# Substitutions in a nanobody against a bacterial TfoX N-terminal domain-containing protein

Target sequence: MSPASPTSEVPGRDDFLRLTEPLLTRPSVTRSTMMGLPCLRVDGAFFASFDTRTGRLLVKLPASTVQSMVADGTAEPFAPAGRTFREWAAIPASRLDDWTSLLTAALDHVAGQPTPPSRPRTRQPRPA

Starting nanobody, numbered sequentially rather than by an antibody scheme: EVQLLESGGGEVQPGGSLRLSCAASGFTISSYAISWYRQAPGKQREWVSVITSGGHTIYAESVKGRFTISRDNAKNTLYLQMSSLRAEDTAVYYCAKYESIGKKTLRTYWGQGTLVTVKP

This is the structural model for those sequences.
Amino acid sequence: MSPASPTSEVPGRDDFLRLTEPLLTRPSVTRSTMMGLPCLRVDGAFFASFDTRTGRLLVKLPASTVQSMVADGTAEPFAPAGRTFREWAAIPASRLDDWTSLLTAALDHVAGQPTPPSRPRTRQPRPA
Amino acid sequence: EVQLLESGGGEVQPGGSLRLSCAASGFTISSYAISWYRQAPGKQREWVSVITSGGHTIYAESVKGRFTISRDNAKNTLYLQMSSLRAEDTAVYYCAKYESIGKKTLRTYWGQGTLVTVKP
């Protein structure tokens, strides 16, 4: 009996790639990776990722929204190494039908945020 | 079969208010995240708001503070209360539900839309 698939398939990964492809039609949205995870940025800031270790969609949303979704069980906290990231919600693939709506909300949330502070550096404009 | 039917659109003066409804059938509205979108003439459809299955609400920055999404689970109906309306809110408004069918297909259920016109 050998019907079992190879272990390379992570449920939800192909769905993440498929559901995020239409977002790339916006010029400010790009794919990248962060520590081996596929992710999306808007204007260089992360708003979504797929956690290949847990099979969860990761979306950046207002902290009060994340807290409420975790409290009612529609999301899980994102807490790698026991450190909770308050603006990140982990959404199981059993909620796949909600992913597009949450991805859209996360994109709008992060696109509306000011640029995060960076390390001090010289602000020299290029010619022109 | 999943169906969504929007109603409540009309003409309104700037600063006015309207309440849109989206009657759902074929699924339980409180089991899913359900969104409002809008499309102005000549523009791409844009997301407006979502209510999660747990009842949590999220808004596009352009409508935050002026629009309120809500639902009545007994009537299986989604609402969008719009206030402080502006000319740029003129659009056809749609509610939307997404459903994945297998690994290859995302099906989006849209209603027929309801027209909101904000005129001077």

All structures and binding outcomes here were computed, not measured.

## S100L/K104G

In the nanobody's CDR3, S100 rested against target L96 and made a backbone hydrogen bond to target D97, while K104 grazed target R18. The S100L/K104G variant looked like a far worse predicted binder than the starting template. No reliable pose emerged, leaving the cause unclear.

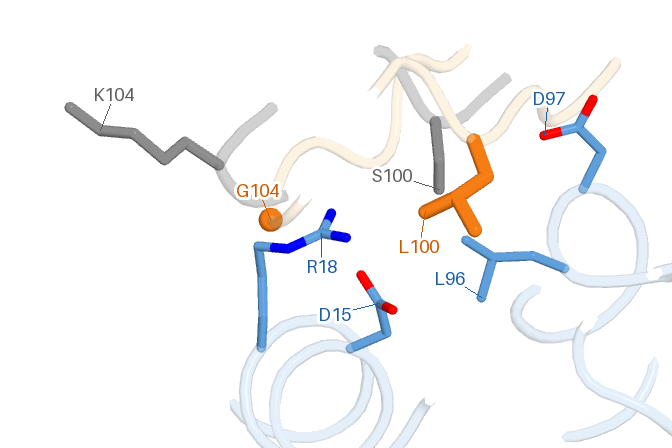
S100L/K104G overlaid on the template's pose, with old side chains gray, new ones orange and target R18, L96 and D97 blue. The close-ups each come from a single predicted structure, whose polar contacts are dashed; a bond that most other predictions lack is treated as absent in the text.

## S53K/K103Y

S53 in CDR2 hydrogen-bonded to target R95. K103 in CDR3 formed a salt bridge with target E9 and a backbone hydrogen bond to target R18. Under S53K/K103Y, predicted binding was far worse, with no dependable pose. Losing the salt bridge or placing lysine near arginine may have hurt.

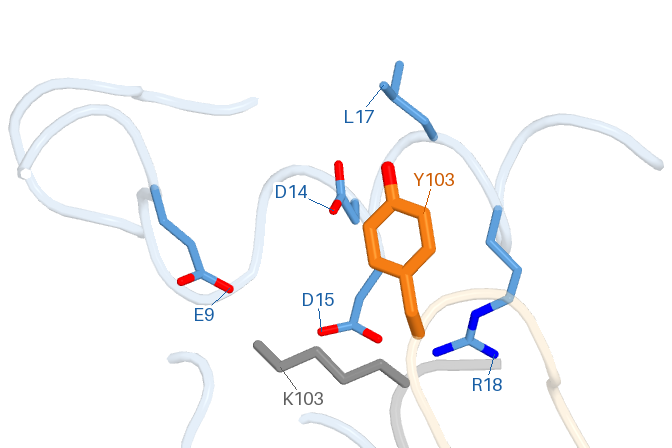
K103Y overlaid on the template's pose near target E9 and R18.

## Y98E/S100E

Y98 in CDR3 lay against target T100, and S100 contacted target L96 and D97. Predicted affinity following Y98E/S100E turned out lower. E98 kept its contact, while E100 touched target L19 and formed a salt bridge with target R18. E100 also approached target D15, where repulsion may have outweighed these gains.

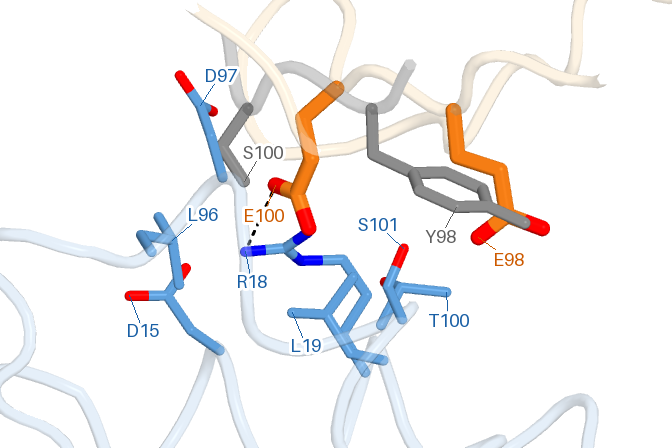
Y98E/S100E beside target D15, R18, L19 and T100.

## S100Q/L106T

S100 met target L96 and D97, and L106, also in CDR3, leaned on target L19. The S100Q/L106T variant looked like a better predicted binder and became the template. Both new residues kept those contacts and hydrogen-bonded to target R18, and Q100 added packing against target L19 and D97. Neutral polar groups plausibly engaged the arginine without repelling nearby acids.

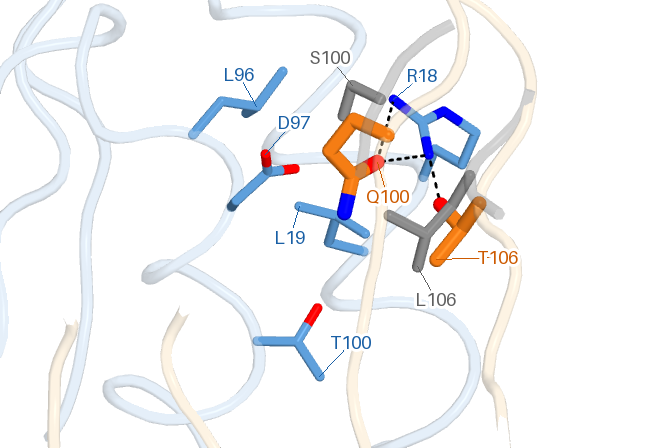
S100Q/L106T beside target R18, L19, L96 and D97.

## Y32W/V50L

Y32 in CDR1 sat against target D97, and V50 in CDR2 brushed target S101. Under Y32W/V50L, modelled binding was far worse. Both replacements packed against those same partners, but the pose moved and the nanobody's H56 lost hydrogen bonds to the backbone of target S68 and M69. The added bulk may have displaced the nanobody.

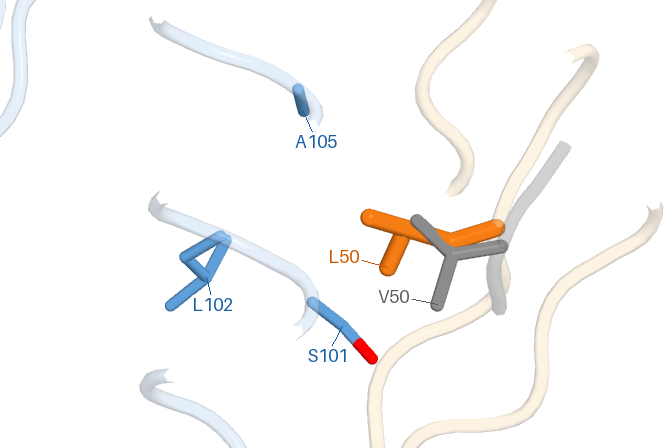
V50L beside target S101, L102 and A105.

## K103V/T106L

K103 made a backbone hydrogen bond to target R18, while T106 hydrogen-bonded to that arginine and touched target L19. Computed affinity following K103V/T106L was far lower. V103 kept its bond, but L106 only packed against target L19 and T100. The nanobody shifted, losing hydrogen bonds to target S68, R95 and D98, so the damage probably extended beyond CDR3.

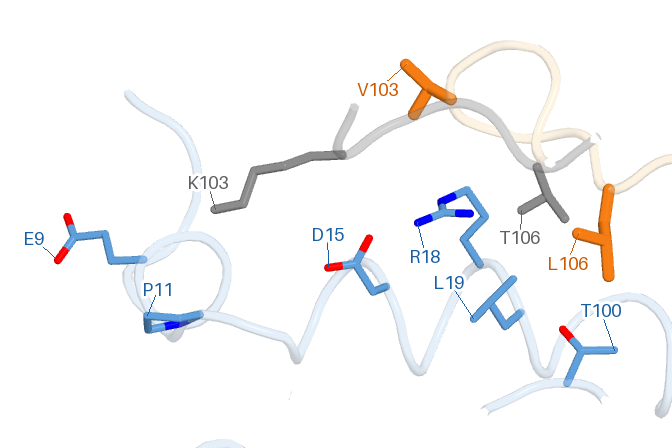
K103V/T106L beside target R18, L19 and T100.

## A33S/T105S

A33 in CDR1 met target D98 through packing and a backbone hydrogen bond, while T105 in CDR3 skimmed target R18. The A33S/T105S variant was predicted to bind better and became the template. S33 hydrogen-bonded to target D98 and S105 stayed peripheral, though some backbone hydrogen bonds elsewhere disappeared. A small hydroxyl plausibly suited the aspartate, but neither substitution was tested alone.

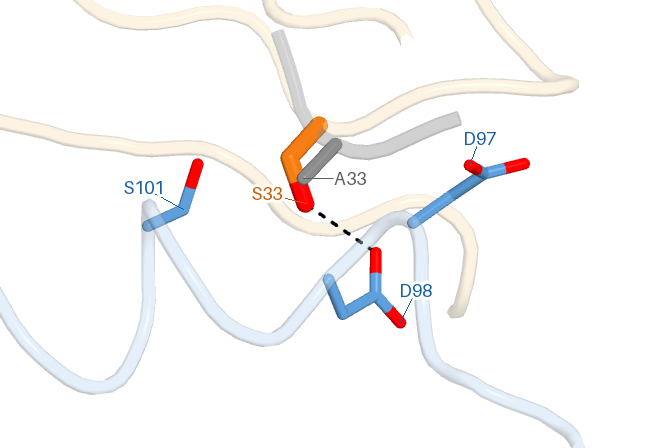
A33S beside target D97, D98 and S101.

## Q100S/S105T

Q100 hydrogen-bonded to target R18 and touched target L96, whereas S105 hardly reached the arginine. Under the double reversion Q100S/S105T, predicted binding was far worse. S100 held no stable contact and T105 remained marginal, suggesting that serine lacked the reach of glutamine.

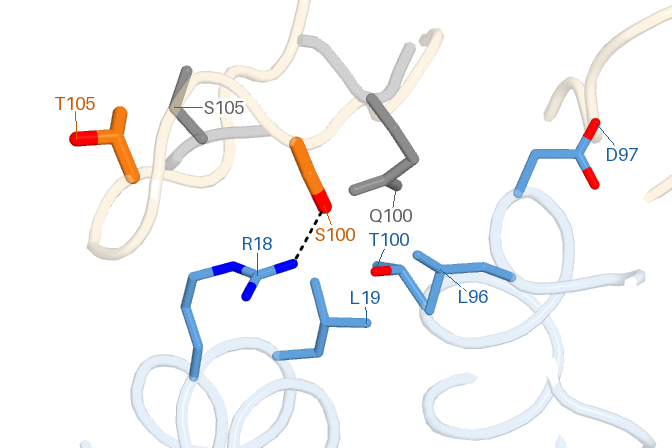
Q100S/S105T beside target R18 and L96.

## Q100Y/K104D

Q100 spanned target R18 and L96, while K104 only brushed the arginine. Predicted affinity following Q100Y/K104D turned out far lower. Y100 touched target L96 and made a backbone hydrogen bond to target D97, and D104 replaced K103 as a backbone partner of target R18. Losing glutamine's bond to that arginine, or reversing a charge, may have been responsible.

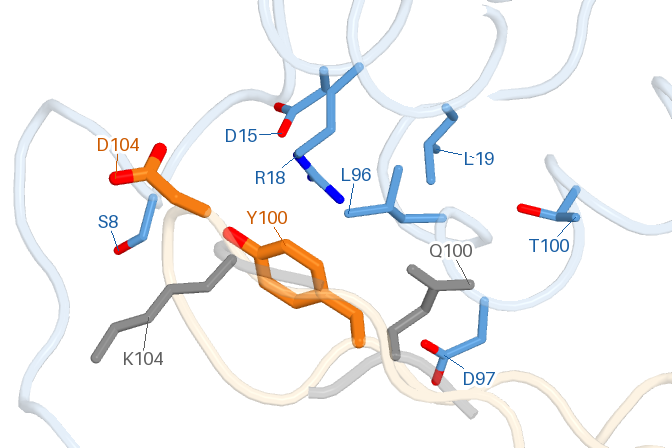
Q100Y/K104D beside target D15, R18, L96 and D97.

## H56F/T106Y

H56 in CDR2 hydrogen-bonded to target S68, D72 and T74, and T106 to target R18. The H56F/T106Y variant looked like a far worse predicted binder and could not be placed reliably. Phenylalanine cannot make histidine's side-chain hydrogen bonds, and tyrosine may have been too large for threonine's place.

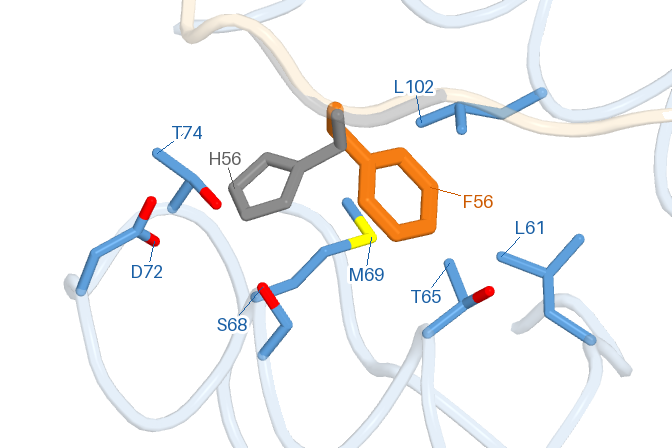
H56F overlaid on the template's pose near target S68, M69, D72 and T74.

## S33Y/K103D

S33 hydrogen-bonded to target D98, and K103 had its backbone bond to target R18. Under S33Y/K103D, computed binding was far worse, and the pose was uncertain. Crowding by tyrosine, or repulsion between the new aspartate and target E9, could explain this.

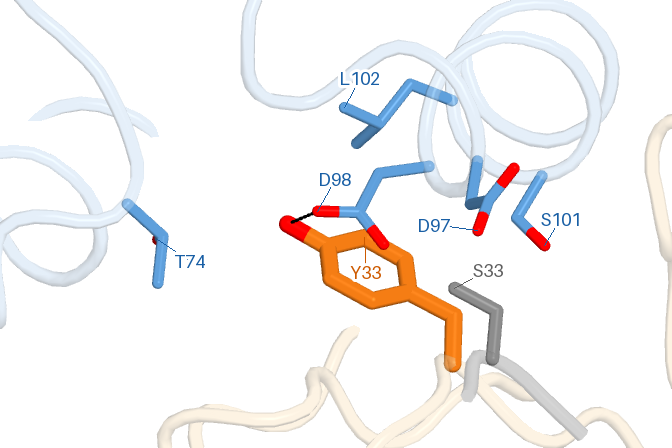
S33Y beside target D97, D98 and S101.

## S33M/I58V

S33 bonded to target D98, while I58 in CDR2 nestled against target L61, T65 and A105. Modelled affinity following S33M/I58V was far lower, with no trustworthy pose. Methionine replaced a hydroxyl with bulk and valine offered less hydrophobic surface, and either could have mattered.

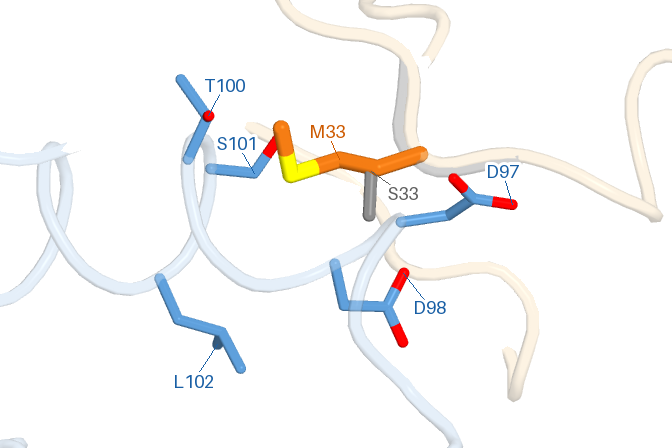
S33M overlaid on the template's pose near target D98 and S101.

## S53P/K104G

In this template S53 hydrogen-bonded to target D98, and K104 still grazed target R18. The S53P/K104G variant was predicted to bind far worse, and its placement was unresolved. Proline removes a hydrogen-bond donor and restricts the backbone, while glycine loosens it, so either loop may have changed shape.

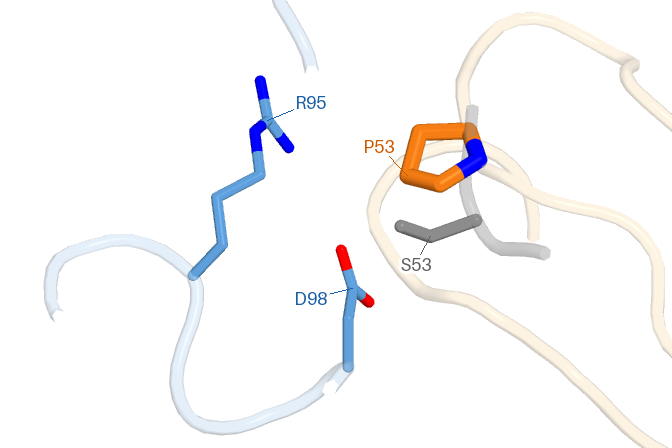
S53P beside target R95 and D98.

## S53D/S105D

S53 bonded to target D98, and S105 lay at the fringe of target R18. Under S53D/S105D, predicted binding was far worse. No convincing pose was found, though repulsion between the nanobody's D53 and target D98 was a plausible cause.

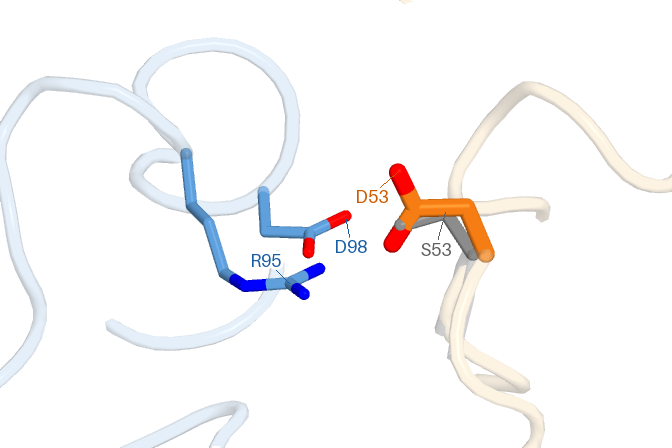
S53D overlaid on the template's pose near target R95 and D98.

## S53Y/Y59M

S53 bonded to target D98, while Y59, also in CDR2, scarcely met target D108. Predicted affinity following S53Y/Y59M turned out higher, making this variant the template. Y53 packed against target T74, R95 and D98 and hydrogen-bonded to the backbone of target T74. M59 stayed marginal, and the nanobody's S31 gained a backbone hydrogen bond to target R95. Tyrosine's broad ring and hydroxyl may have helped, although its effect was not separated from methionine's.

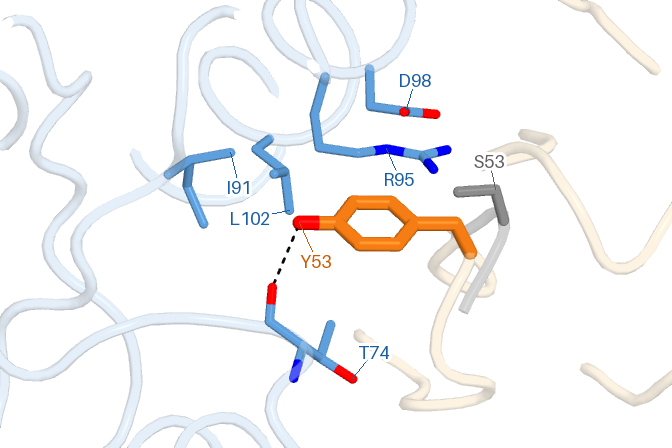
S53Y beside target T74, R95 and D98.

## S35T/Y98N

S35 in CDR1 lightly touched target S101, and Y98 covered target T100 and S101. The S35T/Y98N variant looked like a worse predicted binder than the template. Both new residues hydrogen-bonded to target S101, and N98 still touched target T100. The added bonds apparently did not make up for the lost aromatic ring.

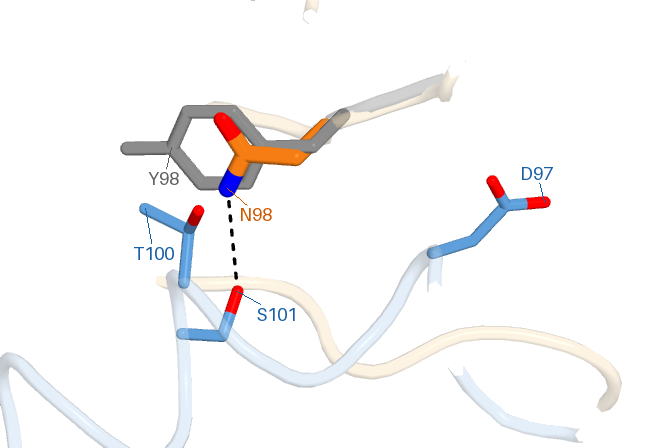
Y98N beside target T100 and S101.

## The final design

The best design carried A33S/S53Y/Y59M/S100Q/T105S/L106T. It was predicted to bind far better than the starting nanobody, with a confidently modelled interface.

Final sequence: EVQLLESGGGEVQPGGSLRLSCAASGFTISSYSISWYRQAPGKQREWVSVITYGGHTIMAESVKGRFTISRDNAKNTLYLQMSSLRAEDTAVYYCAKYEQIGKKSTRTYWGQGTLVTVKP

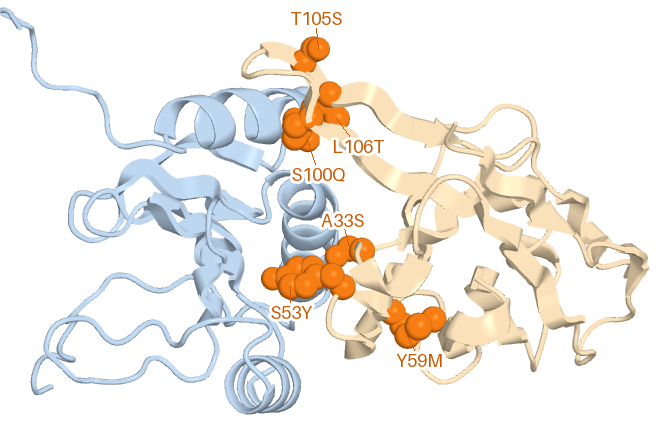
The final complex, with the target pale blue, the nanobody pale orange and the substituted side chains as orange spheres.

## What this target wants

The predictions favored neutral hydrogen-bonding side chains facing charged target residues: Q100 and T106 at target R18, and a small S33 at target D98. In CDR2, they favored Y53 across target T74, R95 and D98, a polar H56 at target S68 and D72, and a hydrophobic I58 against target L61, T65 and A105. The nanobody's aromatic Y32, W47 and Y98 supplied packing along the target helix from D97 to D108.

Because substitutions came in pairs, individual preferences remain inferences. The predictions argued against acids at nanobody positions 53, 98, 100 and 103–105, extra bulk at 32, 33 and 50, proline at 53, glycine at 104, and trading the aromatic ring at 98 for a smaller polar group.